# Design review of a nanobody against Burkholderia cepacia complex ArfA

Target, from the peptidoglycan-binding protein ArfA: MLSERADHTYSQVSVTGFTDSVGSDDYNLALSKRRAESVAAYLKAHGLKTDSLTVTGRGKADPVASNATPEGRATNRRVEISLTR

Starting nanobody: QVQLVESGGGLVQAGGSLRLSCAASRRAKIILTAAWFRQAPGKEREFVAKINFVDDSTTYGDSVKGRFTISRDKGKNTVYLQMDSLKPEDTAVYYCAADPNFGYSTLTSAYGYWGQGTQVTVSS

The predicted pose of the binder on its target:
Amino acid sequence: MLSERADHTYSQVSVTGFTDSVGSDDYNLALSKRRAESVAAYLKAHGLKTDSLTVTGRGKADPVASNATPEGRATNRRVEISLTR
Amino acid sequence: QVQLVESGGGLVQAGGSLRLSCAASRRAKIILTAAWFRQAPGKEREFVAKINFVDDSTTYGDSVKGRFTISRDKGKNTVYLQMDSLKPEDTAVYYCAADPNFGYSTLTSAYGYWGQGTQVTVSS
Repeated sequence: MLSERADHTYSQVSVTGFTDSVGSDDYNLALSKRRAESVAAYLKAHGLKTDSLTVTGRGKADPVASNATPEGRATNRRVEISLTR
Repeated sequence: QVQLVESGGGLVQAGGSLRLSCAASRRAKIILTAAWFRQAPGKEREFVAKINFVDDSTTYGDSVKGRFTISRDKGKNTVYLQMDSLKPEDTAVYYCAADPNFGYSTLTSAYGYWGQGTQVTVSS
């Protein structure tokens, strides 16, 4: 983390993985879940505390950029973090 | 809010080196990705380099690959850009950017936090 302040306590944390459109739906669901799990493990190891942690893979769902370009596909390959105190 | 502060810019002759730093200056939300962008006069902001904090993976823009190195210091909450073999074409304002999400994007729209920039001028 850019900030080393480790006192991050939240009531809910959601870690959601996404892919671009390349590959099968099943492959991308599994890949996005593995990415989300890796990020969640990192956060827990670096001081995240929460009453409720949800880790989800959504595969190709919810693109935020065009899948027609390499730059857009790279942008869709992501893990989103939602934090609620 | 996260406040990002760049430093280390200046004037350097072609072939020389500079090291830029980016630090968070107040208590920050979780940040998992940091990047450098640059903007020359009259041009759009261009991706330079990024680092993902979860796995320390890095990506470079084609024009700087092999000459620039992005790195970080976990103990100081600082991201660096080592710039070697500088060319007049590298002259620009260099911006630090960061985001709470983990990702691979090279687009400015994927970064939620931005510094004010530091000038790098490479003379021929």

The site includes a hydrophobic patch formed by the target's helix residues Val39, Tyr42 and Leu43 and strand residues Val79, Ile81 and Leu83. The binder's CDR1 and CDR2 meet this patch and the target's N-terminal loop, while CDR3 follows the strand toward target Arg77 and the helix carrying Glu71, Ala74 and Thr75. Numbering is sequential along each chain, not an antibody scheme.

All structures and binding effects here are model predictions, not experimental findings. Each variant is compared with its parent, the best design so far, and its replacements are carried forward only if it improves on that parent.

## 1. Positions 32 and 54

Tyrosine in place of Leu32 in CDR1, with isoleucine in place of Val54 in CDR2, is expected to reduce affinity greatly. In the parent, both residues rest against target Tyr42, and Leu32 also meets Leu43 and Ile81. The variant cannot be placed reliably. Larger side chains may crowd this patch, but the two effects cannot be separated.

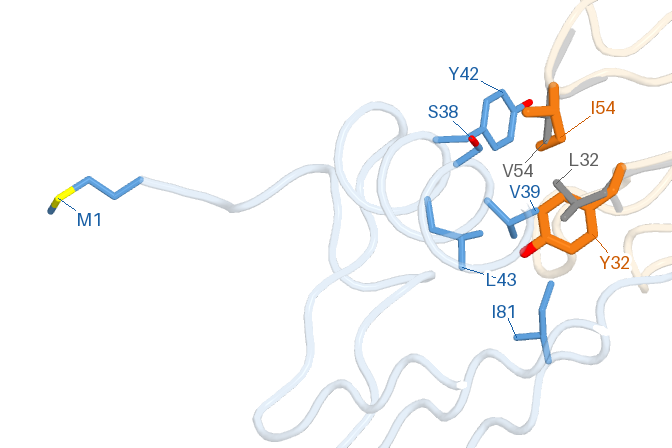
Tyrosine in place of Leu32 and isoleucine in place of Val54, with old side chains gray, new ones orange, and target residues including Tyr42, Leu43 and Ile81 blue. In every panel, a dashed line is a polar contact in that particular model; only those that persist from model to model count as bonds in the text.

## 2. Position 106

With valine in place of Thr106 in CDR3, predicted affinity is essentially unchanged. Exchanging a hydroxyl for a methyl turns a glancing contact with target Glu71 into packing, and binder Asn77 gains a hydrogen bond to the backbone of target Ser3. These additions bring no evident benefit, so Thr106 stays.

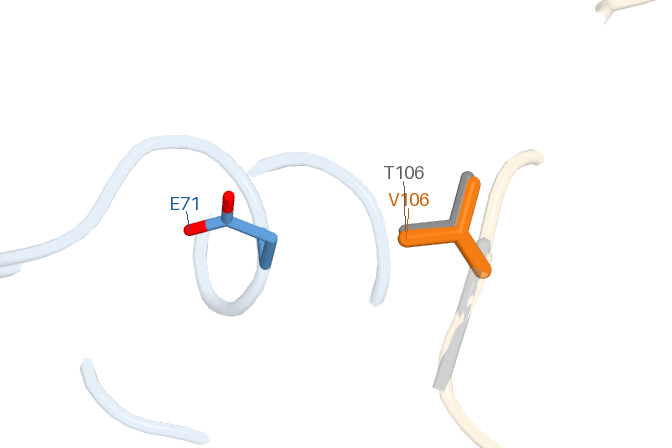
Valine in place of Thr106, beside target Glu71.

## 3. Positions 29 and 102

Glutamate in place of Lys29 in CDR1 and glutamine in place of Phe102 in CDR3 are together expected to enhance affinity. Glu29 brushes target Leu2 and Ser3, whereas lysine has no lasting contact. Gln102 keeps the packing against target Val39 and the backbone hydrogen bond with Val79, although it no longer packs against the latter. Binder Tyr104 loses its backbone bond to target Arg77.

The aromatic ring at 102 appears dispensable, but the contacts do not explain the gain or assign it to either replacement. Both enter the new parent.

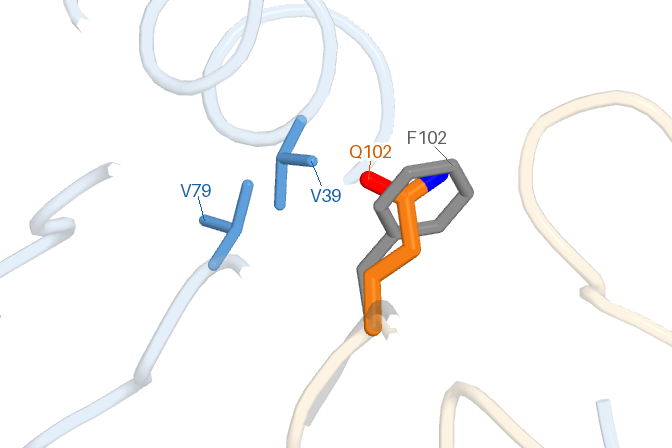
Glutamine in place of Phe102, with target Val39 and Val79.

## 4. Position 107

With histidine in place of Leu107 in CDR3, predicted affinity decreases. Leucine only grazes target Glu71 and Thr75, while histidine lies against Glu71. The closer contact may not repay the cost of removing water from polar groups.

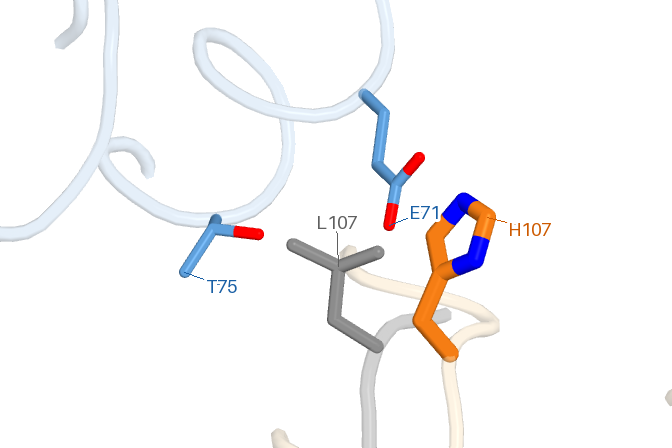
Histidine in place of Leu107, near target Glu71 and Thr75.

## 5. Position 105

Threonine in place of Ser105 in CDR3 is expected to reduce affinity sharply. Serine sits against target Thr75 and hydrogen-bonds to it, and the variant has no dependable binding pose. Since threonine retains a hydroxyl, its extra methyl is the likely difficulty.

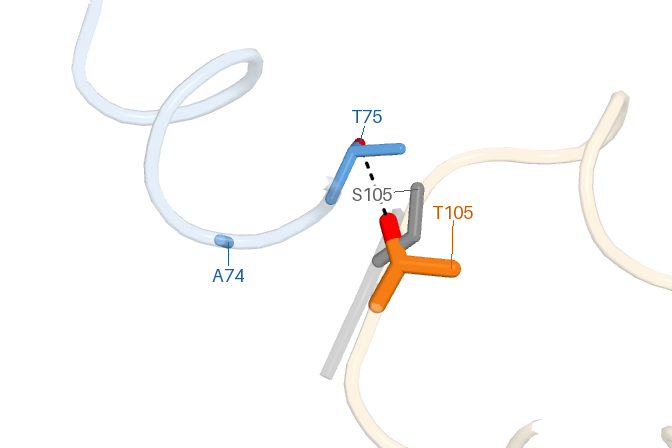
Threonine in place of Ser105, with target Ala74 and Thr75.

## 6. Positions 26 and 103

This variant puts leucine in place of both Arg26 in CDR1 and Gly103 in CDR3, and predicted affinity decreases. Where arginine skims target Glu4 and Arg5, Leu26 packs against Met1, Leu2 and Ser3, its backbone hydrogen-bonding to Ser3. Leu103, like glycine, makes only light contacts.

The binder also shifts. Its Ile30 and Leu32 gain hydrophobic contacts, but Gln102 leaves target Val39, Asn101 leaves target Glu80, and the backbone bond with target Val79 passes from Gln102 to Asn101. Disturbing CDR3 along the strand may outweigh the added packing, though either replacement could be responsible.

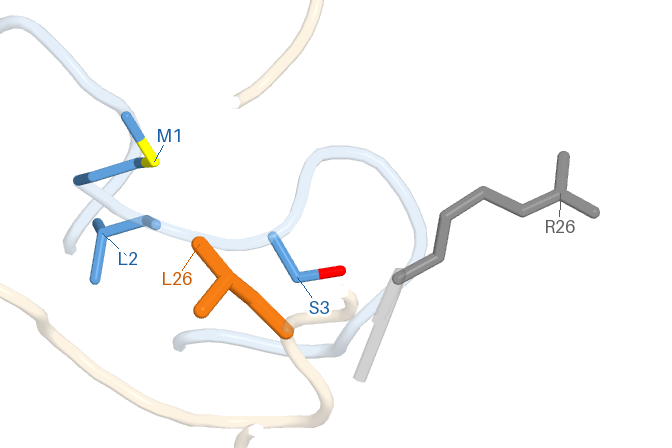
Leucine in place of Arg26, near target Met1, Leu2 and Ser3, with the parent laid onto the new pose.

## 7. Position 54

Isoleucine in place of Val54, this time alone, is expected to reduce affinity. It keeps valine's contact with target Tyr42 and adds Val39, so the contacts offer no clear explanation. The loss is smaller than in variant 1, suggesting that Tyr32 contributes there, although the parents differ.

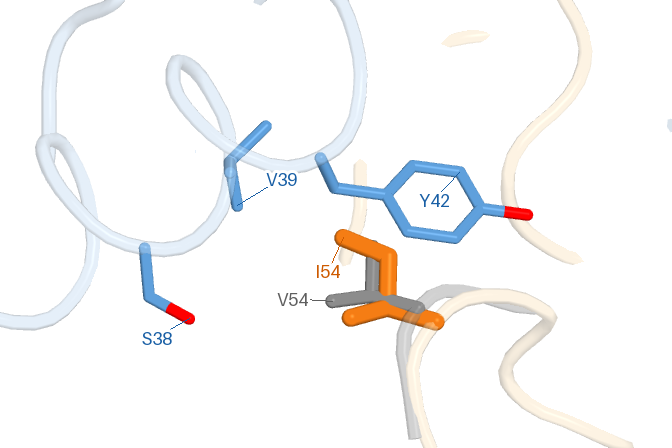
Isoleucine in place of Val54, with target Ser38, Val39 and Tyr42.

## 8. Positions 30 and 101

With valine in place of Ile30 in CDR1 and alanine in place of Asn101 in CDR3, predicted affinity decreases steeply. The parent's Ile30 reaches target Leu43 and Leu83, while its Asn101 lies against target Val79 and Glu80 and hydrogen-bonds to the Ile81 backbone. No reliable arrangement emerges for the variant. Valine shortens a hydrophobic contact point and alanine removes the amide, and either could account for the loss.

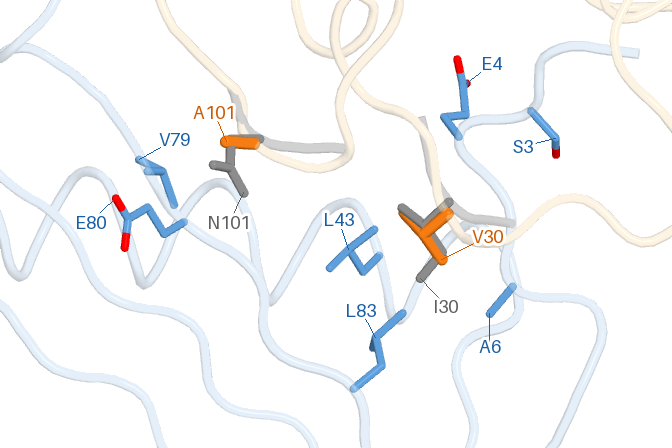
Valine in place of Ile30 and alanine in place of Asn101, with target residues including Leu43, Val79, Glu80 and Leu83.

## 9. Positions 31 and 34

Threonine in place of Ile31 and leucine in place of Ala34, both in CDR1, are expected to reduce affinity greatly. Position 31 trades packing against target Leu2 for a backbone hydrogen bond with Met1. Position 34 has no persistent target contact in either form. Lost hydrophobic packing is a plausible cause, as is extra bulk within the nanobody.

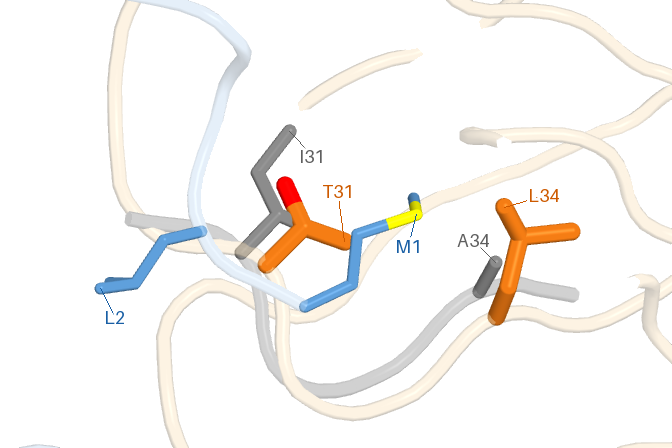
Threonine in place of Ile31 and leucine in place of Ala34, with target Met1 and Leu2.

## 10. Position 103

Asparagine in place of Gly103 leaves predicted affinity about level. Both residues make only marginal contact with target Arg77 and Arg78. This CDR3 position apparently has room for a side chain, but without a gain the parent keeps glycine.

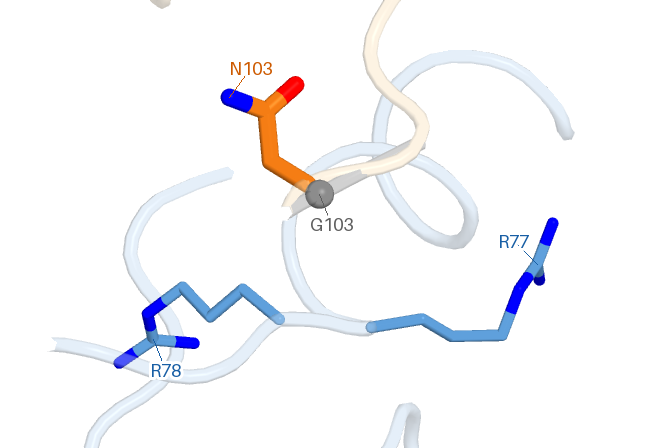
Asparagine in place of Gly103, near target Arg77 and Arg78.

## 11. Position 53

With valine in place of Phe53 in CDR2, predicted affinity increases. Valine preserves the contact with target Met1 and adds Tyr42, while the binder's Ile31 and its own framework Val79 also come against Met1. A compact hydrophobic side chain may let these surfaces settle together more closely than the ring allows. Val53 is carried forward.

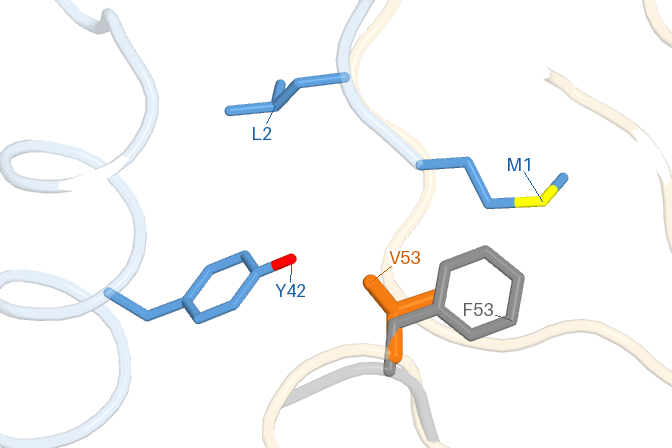
Valine in place of Phe53, with target Met1, Leu2 and Tyr42.

## 12. Position 101

Phenylalanine in place of Asn101 is expected to reduce affinity severely, and the variant's position on the target is uncertain. A phenyl ring cannot reproduce the amide's hydrogen bond to the backbone of target Ile81, and it needs more room beside Val79 and Glu80. This suggests that the strand edge suits a small polar partner.

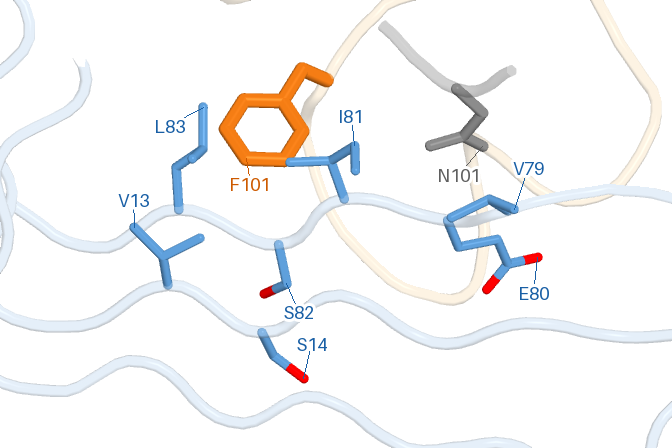
Phenylalanine in place of Asn101, laid onto the parent's pose near target Val79, Glu80 and Ile81.

## 13. Position 104

Aspartate in place of Tyr104 in CDR3 is expected to enhance affinity. The parent's tyrosine simply packs against target Arg77. Aspartate keeps that contact, adds a salt bridge to the arginine, and restores both the backbone bond with it and packing against Ala74. Elsewhere, binder Val54 gains target Val39, and binder Val79 leaves target Met1. Pairing opposite charges probably helps secure the loop, and Asp104 joins the parent.

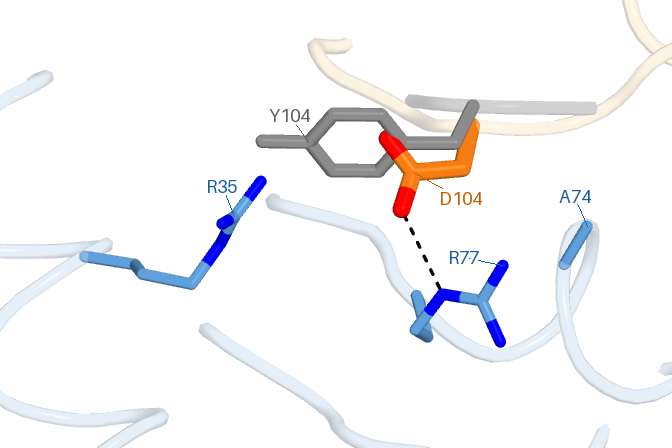
Aspartate in place of Tyr104, with target Arg35, Ala74 and Arg77.

## 14. Position 104

With glycine in place of Asp104, predicted affinity decreases sharply. Glycine makes backbone hydrogen bonds with target Ala74 and Arg77, but the salt bridge and packing disappear. Backbone bonding apparently cannot stand in for the side chain, and added loop flexibility may contribute to the loss.

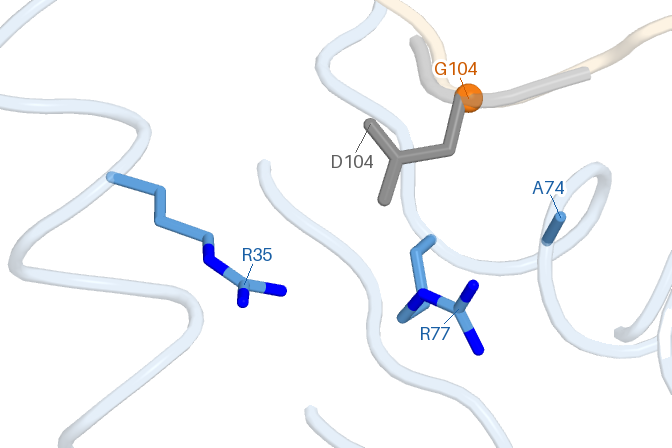
Glycine in place of Asp104, with target Arg35, Ala74 and Arg77.

## 15. Positions 29 and 105

Tryptophan in place of Glu29, combined with valine in place of Ser105, is expected to reduce affinity greatly. The parent's Glu29 lightly touches target Met1, Ser3 and His8, and the variant yields no trustworthy pose for comparison. Valine lacks serine's hydroxyl for bonding to target Thr75 and is branched like the threonine of variant 5, but the bulky tryptophan may also matter.

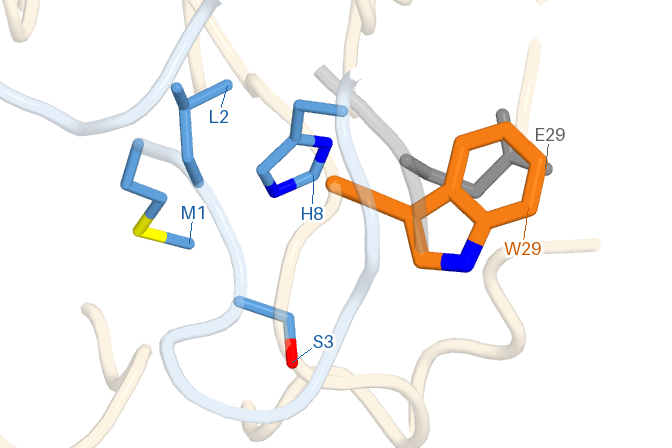
Tryptophan in place of Glu29, laid onto the parent's pose near target Met1, Leu2, Ser3 and His8.

## 16. Positions 26 and 32

With proline in place of Arg26 and asparagine in place of Leu32, predicted affinity shows a large decrease. The parent's Arg26 only skims target Ser3 and Arg5, whereas its Leu32 packs against Tyr42 and Ile81. The variant's contacts cannot be established. An amide is probably a poor match for that hydrophobic surface, and proline could separately distort CDR1.

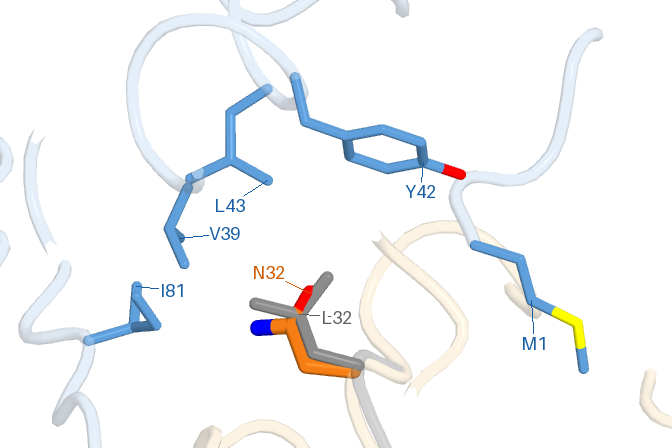
Asparagine in place of Leu32, laid onto the parent's pose near target Tyr42, Leu43 and Ile81.

## 17. Positions 31 and 54

Lysine in place of Ile31 and proline in place of Val54 are expected to reduce affinity severely. In the parent, Ile31 grazes target Met1, and Val54 rests on target Val39 and Tyr42. No convincing complex emerges for the variant. The cause could be the new charge near a hydrophobic surface, a constrained CDR2 backbone, or both.

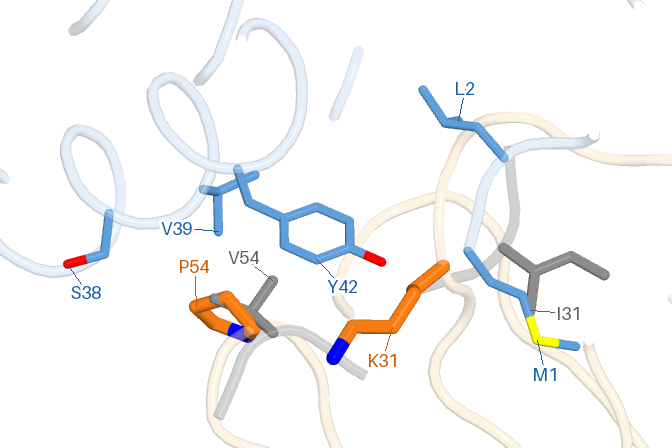
Proline in place of Val54 and lysine in place of Ile31, laid onto the parent's pose near target Met1, Leu2, Val39 and Tyr42.

## 18. Positions 53 and 104

This variant has isoleucine in place of Val53 and threonine in place of Asp104, and predicted affinity decreases steeply. Ile53 keeps target Met1 but loses Tyr42. Binder Val54 loses target Val39, while binder Leu32 gains target Leu43. Thr104 hydrogen-bonds to the backbone of target Ala74 and Arg77, without aspartate's packing or salt bridge. That resembles variant 14, though the looser CDR2 fit may share responsibility.

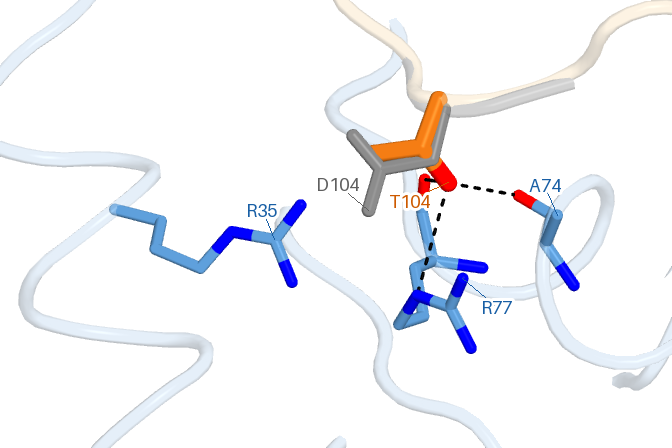
Threonine in place of Asp104, with target Arg35, Ala74 and Arg77.

## 19. Position 105

Threonine in place of Ser105, now on the parent carrying Val53 and Asp104, is again expected to reduce affinity sharply. Here the hydrogen bond and packing with target Thr75 survive, but neighbouring Asp104 no longer packs against target Arg77. The extra methyl may disturb the loop's fit, although so small a contact change only partly explains the loss.

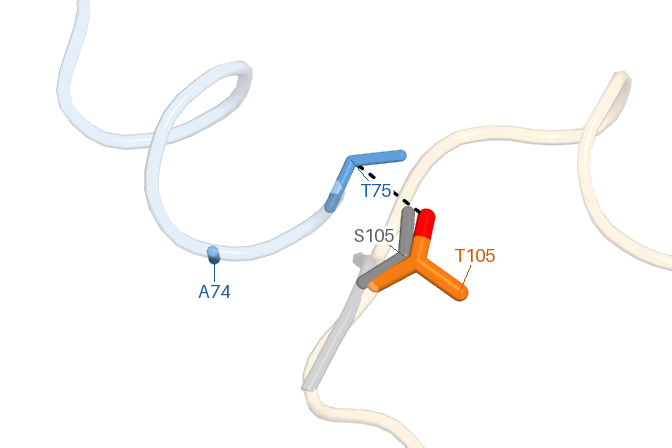
Threonine in place of Ser105, beside target Ala74 and Thr75.

## The best design and what the target favors

Variant 13 is the best overall, with predicted affinity far above that of the start and a confidently modelled interface. It carries glutamate in place of Lys29, valine in place of Phe53, glutamine in place of Phe102 and aspartate in place of Tyr104.

Final nanobody: QVQLVESGGGLVQAGGSLRLSCAASRRAEIILTAAWFRQAPGKEREFVAKINVVDDSTTYGDSVKGRFTISRDKGKNTVYLQMDSLKPEDTAVYYCAADPNQGDSTLTSAYGYWGQGTQVTVSS

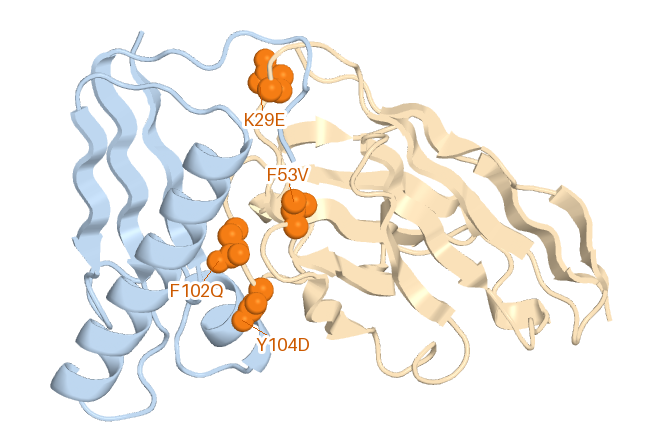
The whole final complex, with the target pale blue, the binder pale orange and side chains that differ from the start as orange spheres.

In CDR1 and CDR2, the predictions favor aliphatic side chains of modest size: Ile30 against target Leu43 and Leu83, Leu32 against Tyr42 and Ile81, Val53 against Met1 and Tyr42, and Val54 against Val39 and Tyr42. Single replacements support both valines, whereas the case for Ile30 and Leu32 rests on contacts and paired replacements.

In CDR3, they favor polar residues matched to the strand and the adjoining loop and helix. Asn101 offers an amide to the backbone of target Ile81, and Gln102 pairs its backbone with target Val79. Asp104 supplies a negative charge for target Arg77, and Ser105 presents an unbranched hydroxyl side chain to target Thr75.

The predictions argue against aromatic bulk at binder positions 53 and 101, a larger side chain at 54, loss of the carboxylate at 104, branching at 105 and histidine at 107. Extra contact with target Glu71 or the N-terminal loop is no dependable route to higher predicted affinity. What they favor is a close fit on the hydrophobic patch, with CDR3's hydrogen bonds and salt bridge intact.